The target is the NIF system FeS cluster assembly NifU N-terminal domain-containing protein from the Bacteroidota/Chlorobiota group.

Target sequence: MDETLFNDLNQMKQTEEDILRNIGYSDKALSMLAKHLNFGEMDNPDITLKYQSSCSDVLILYLKYDKERILDAKYEYIGCIGLEAAASALTEMIKGKTLQDALKINFQDVLSFLEGIPQSKYECIHLALTTLKEGIKIYENK

Starting minibinder: QPPEIEPVKDIDEKRLRRHRELREAYFELKTNNFDPADIEEFARLVFEYSEEDDDFEFFPDDDLEVFNIFRRENFERIMAYVRRERAREASR

The two are predicted to dock like this:
């Protein structure tokens, strides 16, 4: 029993990326996950967007915005690694964009930027895009 | 079909804090190549949050087997492993 636990821990030390790659995460998605890209709270964000799915996943986007362009983007989330990958990608893609250009980003753009994630995680891309797009629309109507 | 998605009316700040702390601890665990000190810290966080809330879910995503290893039922087994590894390192 304890030998099984030891074997599992040692295997995880050596095979995590191989496991993720085998289920469909690209090398680019894995690289972004390994960097923890854009994860965390933002000090004094200009825009904060908070959405949840019916599956209880939550995404919070923080934008630094100078009234013309998105200068920086960060996120927090409750959900799976697929949501982290989608949010990392989307926050990276929107830096330097106007809000109008950010609204043009679609599902295929995010999937292509990631170079692939498991199909079972495609809903994570939809949550990320809906958070951004619906949140921007609400912000602009203030 | 995309799931229904709606604005968060009231975020559960405790749930968000727990997830953030576990995600950061897991990031450190990976970065330090599953060092015994990081294993202990991560296991202790999972155990504490599992004890605070019987309905606590340790990440909803089961893509990684590590989440099954770190369930609270294994806490004492993980701590015994950590103690053995620390003792082995100290004897070098």
């Amino acid at each position: 029993m304890d030998e099984t636990l030891f074997n599992d821990l040692n295997q995880m030390k050596q095979t995590e990326e191989d496991i993720l790659r085998n289920i469909g995460y690209s090398d680019k998605a894995l690289s972004m996950l390994a960097k923890h890209l854009n994860f965390g709270e933002m000090d004094n964000p200009d825009i904060t967007l908070k959405y949840q799915s019916s599956c209880s996943d939550v995404l919070i986007l923080y934008l630094k915005y100078d009234k013309e362009r998105i200068l920086d983007a960060k996120y927090e989330y409750i959900g799976c690694i697929g949501l982290e990958a989608a949010a990392s990608a989307l926050t990276e893609m929107i830096k330097g964009k106007t809000l109008q250009d950010a609204l043009k980003i679609n599902f295929q753009d995010v999937l292509s930027f990631l170079e692939g994630i498991p199909q079972s995680k495609y809903e994570c891309i939809h949550l990320a895009l809906t958070t951004l797009k619906e949140g921007i629309k609400i912000y602009e109507n203030k | 079909q995309p799931p229904e998605i709606e604005p968060v009316k009231d975020i559960d700040e405790k749930r968000l804090r727990r997830h953030r702390e576990l995600r950061e601890a897991y990031f450190e665990l990976k970065t330090n190549n599953f060092d015994p000190a990081d294993i202990e810290e991560f296991a202790r966080l999972v155990f504490e949050y599992s004890e605070e809330d019987d309905d606590f879910e340790f990440f909803p995503d089961d893509d990684l087997e590590v989440f099954n290893i770190f369930r609270r039922e294994n806490f004492e087994r993980i701590m015994a492993y950590v103690r053995r590894e620390r003792a082995r390192e100290a004897s070098r």

All structures and binding effects described here are computed predictions that only experiments could confirm.

## Candidate 1: R23Q+F67H

In the binder's first helix, Arg23 contacts target Phe39 and Tyr77 and forms a salt bridge with Glu84, while binder Phe67 has no stable contact. If R23Q+F67H is adopted, the starting design is predicted to be outperformed, so both mutations are carried forward. Gln23 keeps the packing, gives up the salt bridge and hydrogen-bonds to the backbone of target Tyr77. That bond may explain the gain, although His67 could contribute without touching the target.

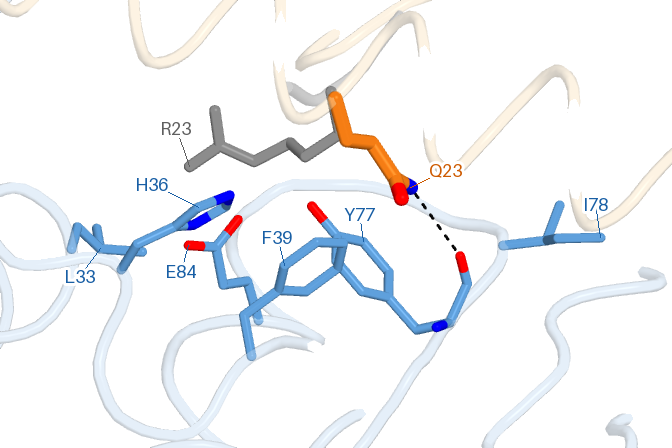
R23Q, with the old side chain in gray, the new in orange, and target residues including Phe39, Tyr77 and Glu84 in blue. Here and below, any dashes link polar atoms that lie close in one sampled model; some don't hold up in repeat predictions, and the text doesn't count them.

## Candidate 2: R15Y+Y26F

On the same helix, Arg15 rests on target Ile78, and Tyr26 hydrogen-bonds to target Glu16. R15Y+Y26F has a neutral influence on predicted binding and is not retained. Tyr15 still meets Ile78, while Phe26 loses the bond, suggesting that neither the arginine's charge nor the Tyr26 hydroxyl is essential.

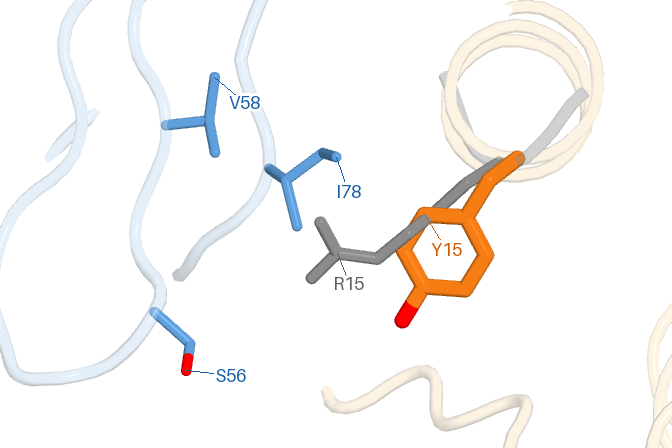
R15Y beside target Ser56, Val58 and Ile78.

## Candidate 3: E4D+K30Q

Near the binder's N-terminus, Glu4 shares a backbone hydrogen bond with target Ser54, while first-helix Lys30 pairs with target Glu16. With E4D+K30Q in place, predicted binding is much weaker than for the best design so far. The binder shifts, Asp4 only grazes the target, and Gln30 bonds to target Lys13 and His36. Losing either the backbone bond or the salt bridge could be responsible.

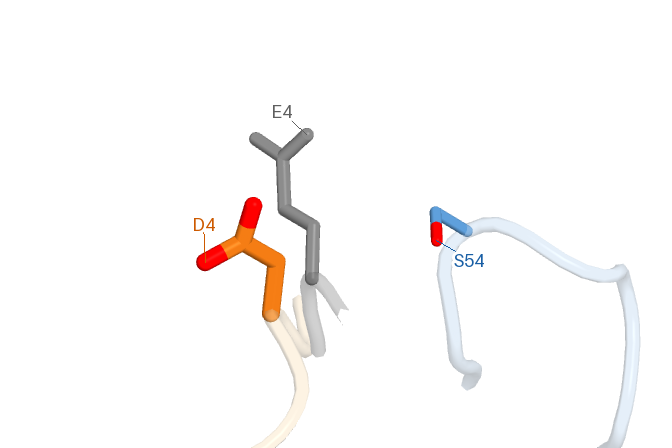
E4D beside target Ser54.

## Candidate 4: E4N+F70W

This candidate replaces Glu4, the partner of target Ser54, and Phe70, a loop residue lying against target Leu9. If E4N+F70W goes ahead, the best design so far is expected to remain the better binder. Asn4 preserves the backbone bond, but Trp70 sits against target Met12, Thr15, Glu16 and Ile19 in an altered pose. The larger ring may fit poorly at the original site.

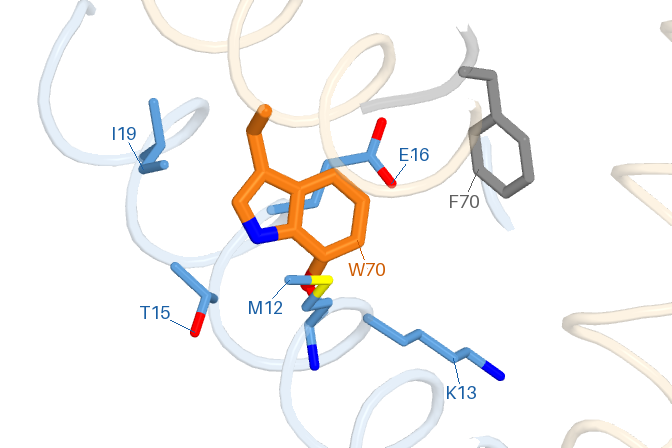
F70W near target Met12, Thr15, Glu16 and Ile19, with the old binder superposed on the new pose.

## Candidate 5: Q23R+F75Y

Binder Gln23 touches target Phe39 and Tyr77, whereas Phe75, in the binder's fourth helix, has no lasting contact. Q23R+F75Y disfavors binding in the model. Arg23 regains its salt bridge to target Glu84 but loses Phe39 and the Tyr77 backbone bond. Together with the first candidate, this suggests that glutamine suits the site better, though neither comparison isolates it.

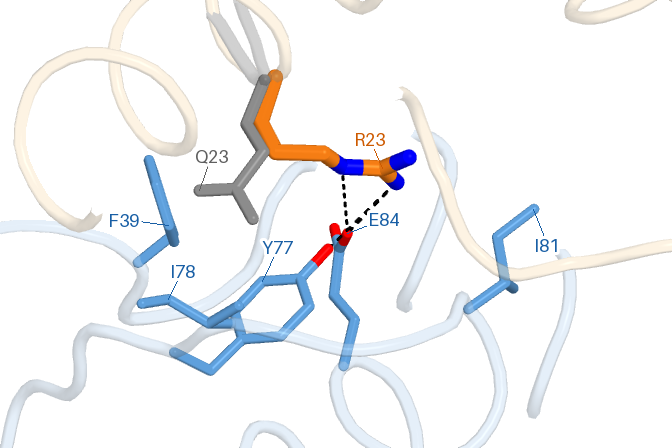
Q23R beside target Phe39, Tyr77 and Glu84.

## Candidate 6: Q23I+F70M

Here Gln23, bonded to the backbone of target Tyr77, changes along with Phe70, which covers target Leu9. With Q23I+F70M in place, computed binding is far weaker. Ile23 retains the packing, but its side chain cannot hydrogen-bond, and Met70 moves to target Met12, Thr15 and Ile19. Both replacements of Phe70 accompany a shifted pose, so phenylalanine may help hold the binder in register.

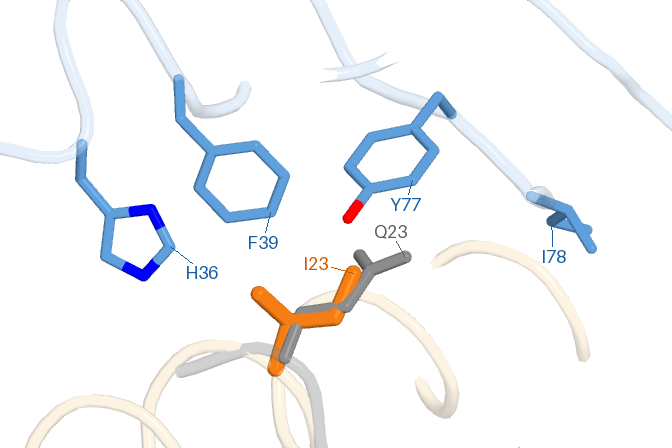
Q23I beside target Phe39 and Tyr77.

## Candidate 7: F34Y+D38S

The binder's loop residue Phe34 lies against target Met12 and Lys13, while Asp38, in its second helix, has no stable partner. If F34Y+D38S is adopted, the best design so far is predicted to be surpassed, and both mutations are carried forward. Tyr34 keeps the ring's contacts and adds a hydrogen bond to target Glu16. Gaining a polar bond without sacrificing packing is a plausible benefit, although Ser38 may help indirectly.

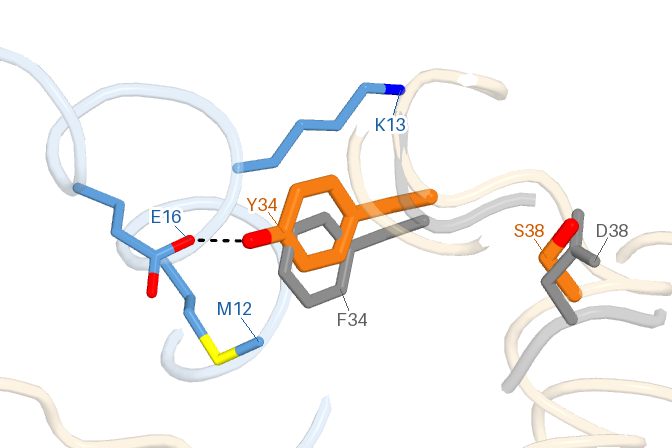
F34Y+D38S with target Met12, Lys13 and Glu16.

## Candidate 8: F27S+N74I

First-helix Phe27 covers target Ala34, Lys35 and His36, while fourth-helix Asn74 makes no persistent contact. F27S+N74I strongly disfavors predicted binding. In a shifted pose, Ser27 reaches only His36, and Ile74 meets target Met12. Serine's new hydrogen bond to His36 probably cannot replace a broad aromatic surface, though Ile74 may also be costly.

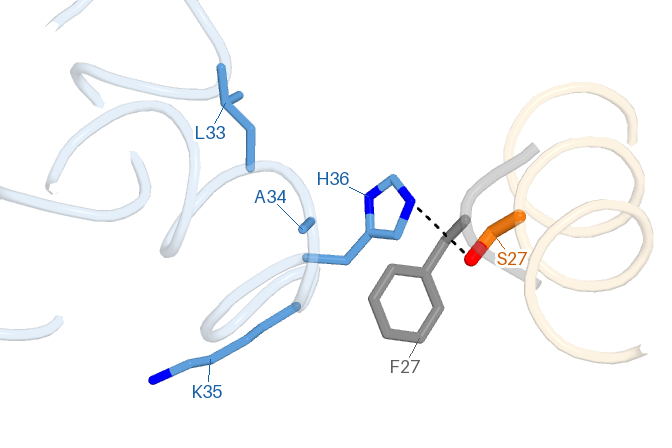
F27S beside target Ala34, Lys35 and His36.

## Candidate 9: P3Q+N74I

The same mutation of binder Asn74 now accompanies one at Pro3, which rests on target Glu123. With P3Q+N74I in place, modelled binding is much weaker than for the best design so far. Gln3 disengages, Ile74 again finds target Met12, and binder Val8 loses its backbone bond to target Lys50. Both candidates containing Ile74 shift, hinting that its new hydrophobic contact pulls the binder out of position.

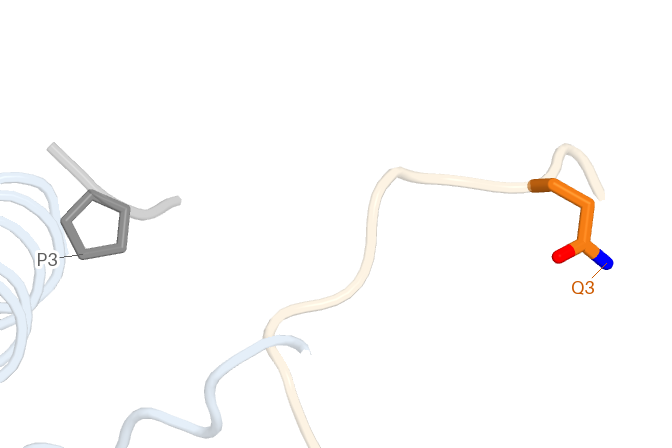
P3Q, with the old binder superposed on the new pose and no target residue close enough to draw.

## Candidate 10: R20G+F27M

First-helix Arg20 touches target Phe39 and forms salt bridges with Glu41 and Glu76, while binder Phe27 spans target Ala34 to His36. If R20G+F27M goes ahead, the best design so far is expected to remain much the better binder. Gly20 makes no stable contact, and Met27 keeps only His36. Lost charge pairing and packing probably both matter, and glycine may also destabilize the helix.

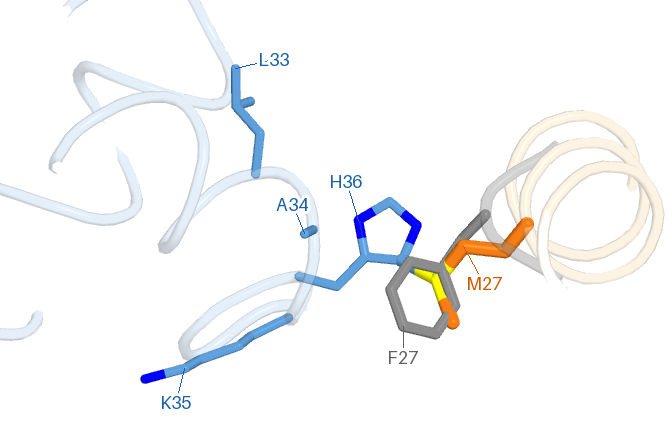
F27M beside target Ala34, Lys35 and His36.

## Candidate 11: L16K+T31Y

In the binder's first helix, Leu16 sits on target strand residues Ile60, Glu76 and Ile78, whereas Thr31 has no regular partner. L16K+T31Y heavily disfavors computed binding. Lys16 forms a salt bridge with Glu76 but leaves Ile78, and Tyr31 adds no contact. A patch flanked by isoleucines seems to prefer a nonpolar side chain, even with an acid nearby.

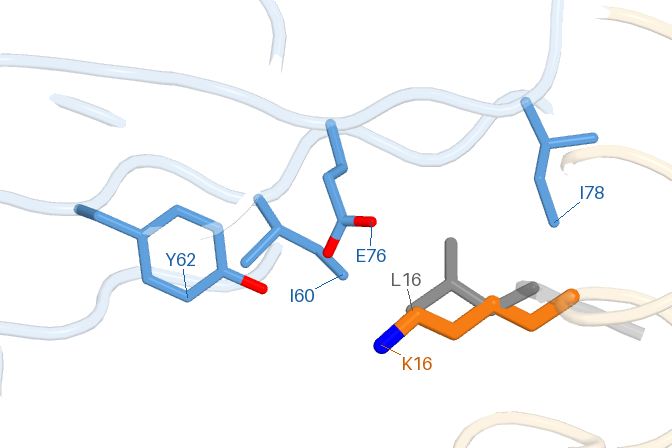
L16K beside target Ile60, Glu76 and Ile78.

## Candidate 12: I5D+I69E

Ile5, on the binder's strand, nestles among target Tyr51, Ser53, Leu127 and Thr130, while third-helix Ile69 meets target Asp8, Leu9 and Met12. With I5D+I69E in place, predicted binding is far weaker. Asp5 keeps only Tyr51, Glu69 detaches, and backbone bonds to target Lys50 and Gln52 disappear as the binder moves. The likely cause is the cost of burying charge against largely hydrophobic surfaces.

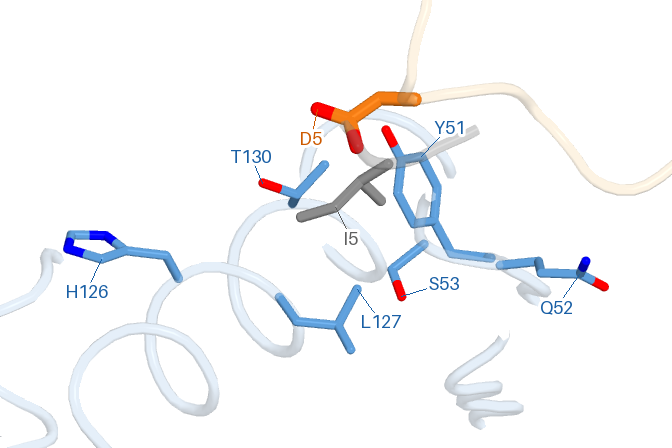
I5D among target Tyr51, Ser53, Leu127 and Thr130.

## Candidate 13: H19F+E24L

Along the binder's first helix, His19 contacts target Ile78, and Glu24 contacts target Phe39. If H19F+E24L is adopted, the best design so far is predicted to stay far ahead. Phe19 adds packing against target Tyr77, but Leu24 loses Phe39, and binder Arg20 no longer lies against target Phe39 or Glu41. Disruption around Phe39 may outweigh the added aromatic contact.

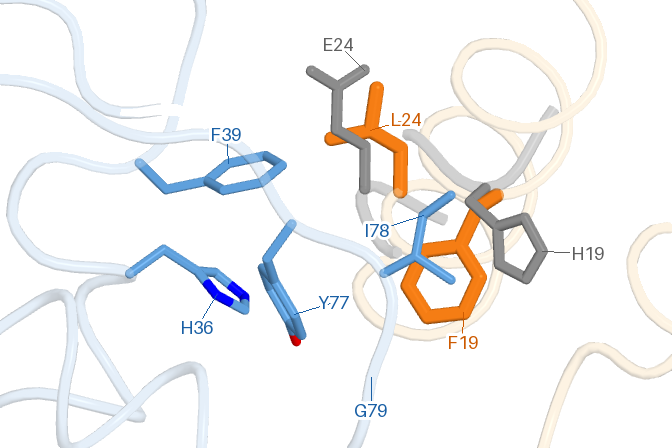
H19F+E24L with target Phe39, Tyr77 and Ile78.

## Candidate 14: I11L+L29A

The binder's loop residue Ile11 touches target Ile60, while first-helix Leu29 has no stable target contact. I11L+L29A disfavors predicted binding. Leu11 merely brushes target Val58 and Ile60, so the branching of isoleucine may matter. The contacts change little, however, and would not reveal an effect of Ala29 on the fold.

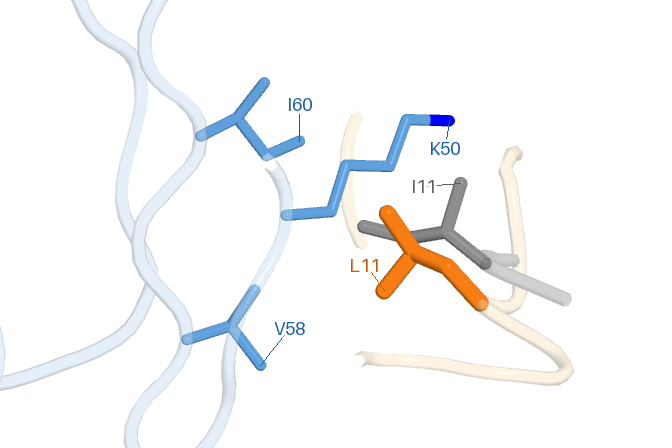
I11L beside target Lys50, Val58 and Ile60.

## Candidate 15: Y26E+K30Q

Binder Tyr26 hydrogen-bonds to target Glu16, which binder Lys30 now only skims. With Y26E+K30Q in place, computed binding is weaker than for the best design so far. Glu26 has no lasting contact, and Gln30 again bonds to target His36 in a shifted pose. Since phenylalanine was tolerated at position 26, repulsion from Glu16 or the Lys30 mutation seems a likelier cause than the lost bond.

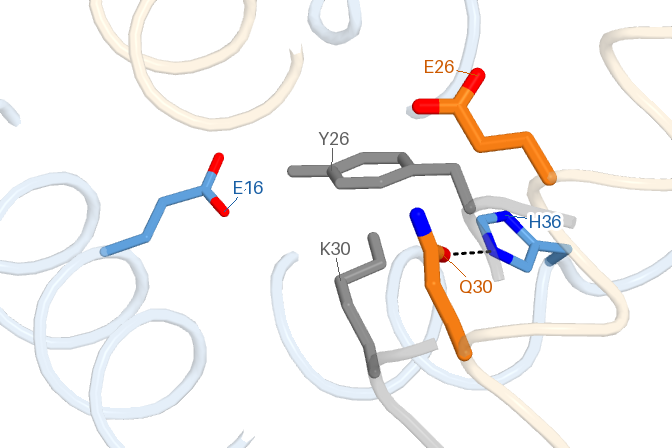
Y26E+K30Q with target Glu16 and His36.

## Candidate 16: R77F+Y81M

In the binder's fourth helix, Arg77 pairs with target Asp2 and touches Leu5, while binder Tyr81 covers target Phe6 and Leu9. If R77F+Y81M goes ahead, the best design so far is expected to remain far superior. Phe77 settles on target Leu5, Leu9 and Met12, Met81 loses contact, and the pose changes. The original salt bridge and ring may together position this helix.

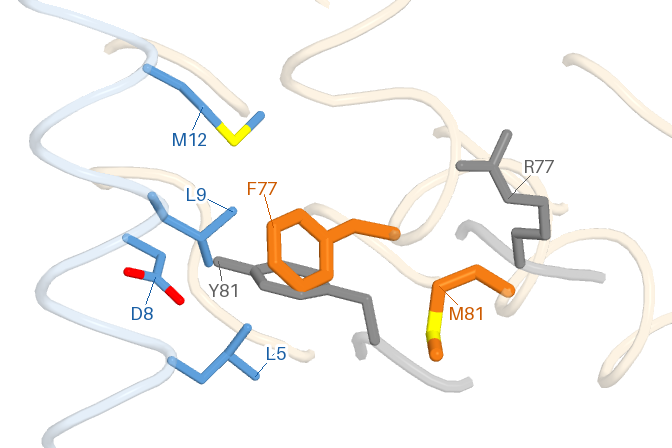
R77F+Y81M near target Leu5, Leu9 and Met12, with the old binder superposed on the new pose.

## Candidate 17: V8L+Y34W

The binder's loop residue Val8 lies along target Lys50 to Gln52, while binder Tyr34 touches target Met12 and Lys13 and bonds to Glu16. V8L+Y34W disfavors binding in the model. Leu8 also reaches target Val58, but binder Ile11 leaves target Ile60, and Trp34 packs without the Glu16 bond. This fits a useful role for the tyrosine hydroxyl, although crowding by Leu8 is also possible.

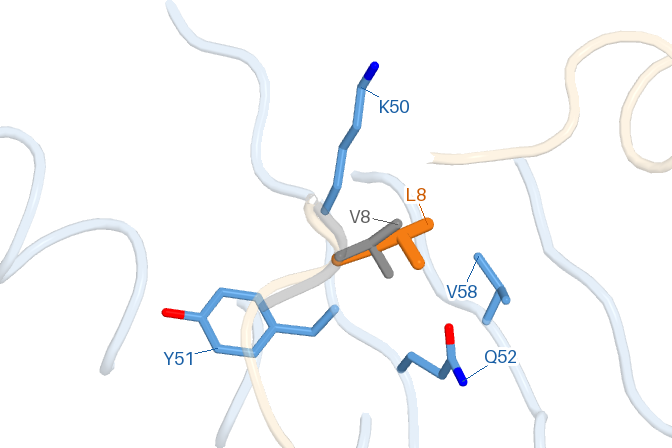
V8L beside target Lys50, Tyr51, Gln52 and Val58.

## What the target wants from a binder

The best design overall is candidate 7, which carries R23Q+F34Y+D38S+F67H. It is predicted to bind far better than the starting design, through a confidently modelled interface.

Final sequence: QPPEIEPVKDIDEKRLRRHRELQEAYFELKTNNYDPASIEEFARLVFEYSEEDDDFEFFPDDDLEVHNIFRRENFERIMAYVRRERAREASR

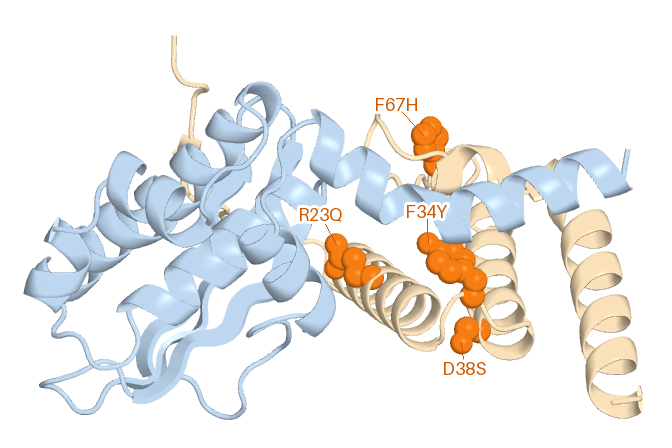
The final complex, with the target in pale blue, the binder in pale orange and the mutated side chains as orange spheres.

The predictions favor a binder whose residues 4, 6 and 8 pair through their backbone with target Ser54, Gln52 and Lys50. They also favor aliphatic side chains at binder positions 5, 11, 16 and 69, and the original aromatic rings of Phe27, Phe70 and Tyr81. The preferred polar residues pack as well as bond: Arg20 with target Glu41 and Glu76, Arg77 with target Asp2 and Leu5, Gln23 with target Tyr77, and Tyr34 with target Met12, Lys13 and Glu16. Binder positions 15 and 26 appear more tolerant.

Because the mutations come in pairs, these individual preferences remain inferences. Overall, the predictions argue against placing charge on hydrophobic patches, removing well-seated rings, and adding hydrophobic contacts that displace existing ones.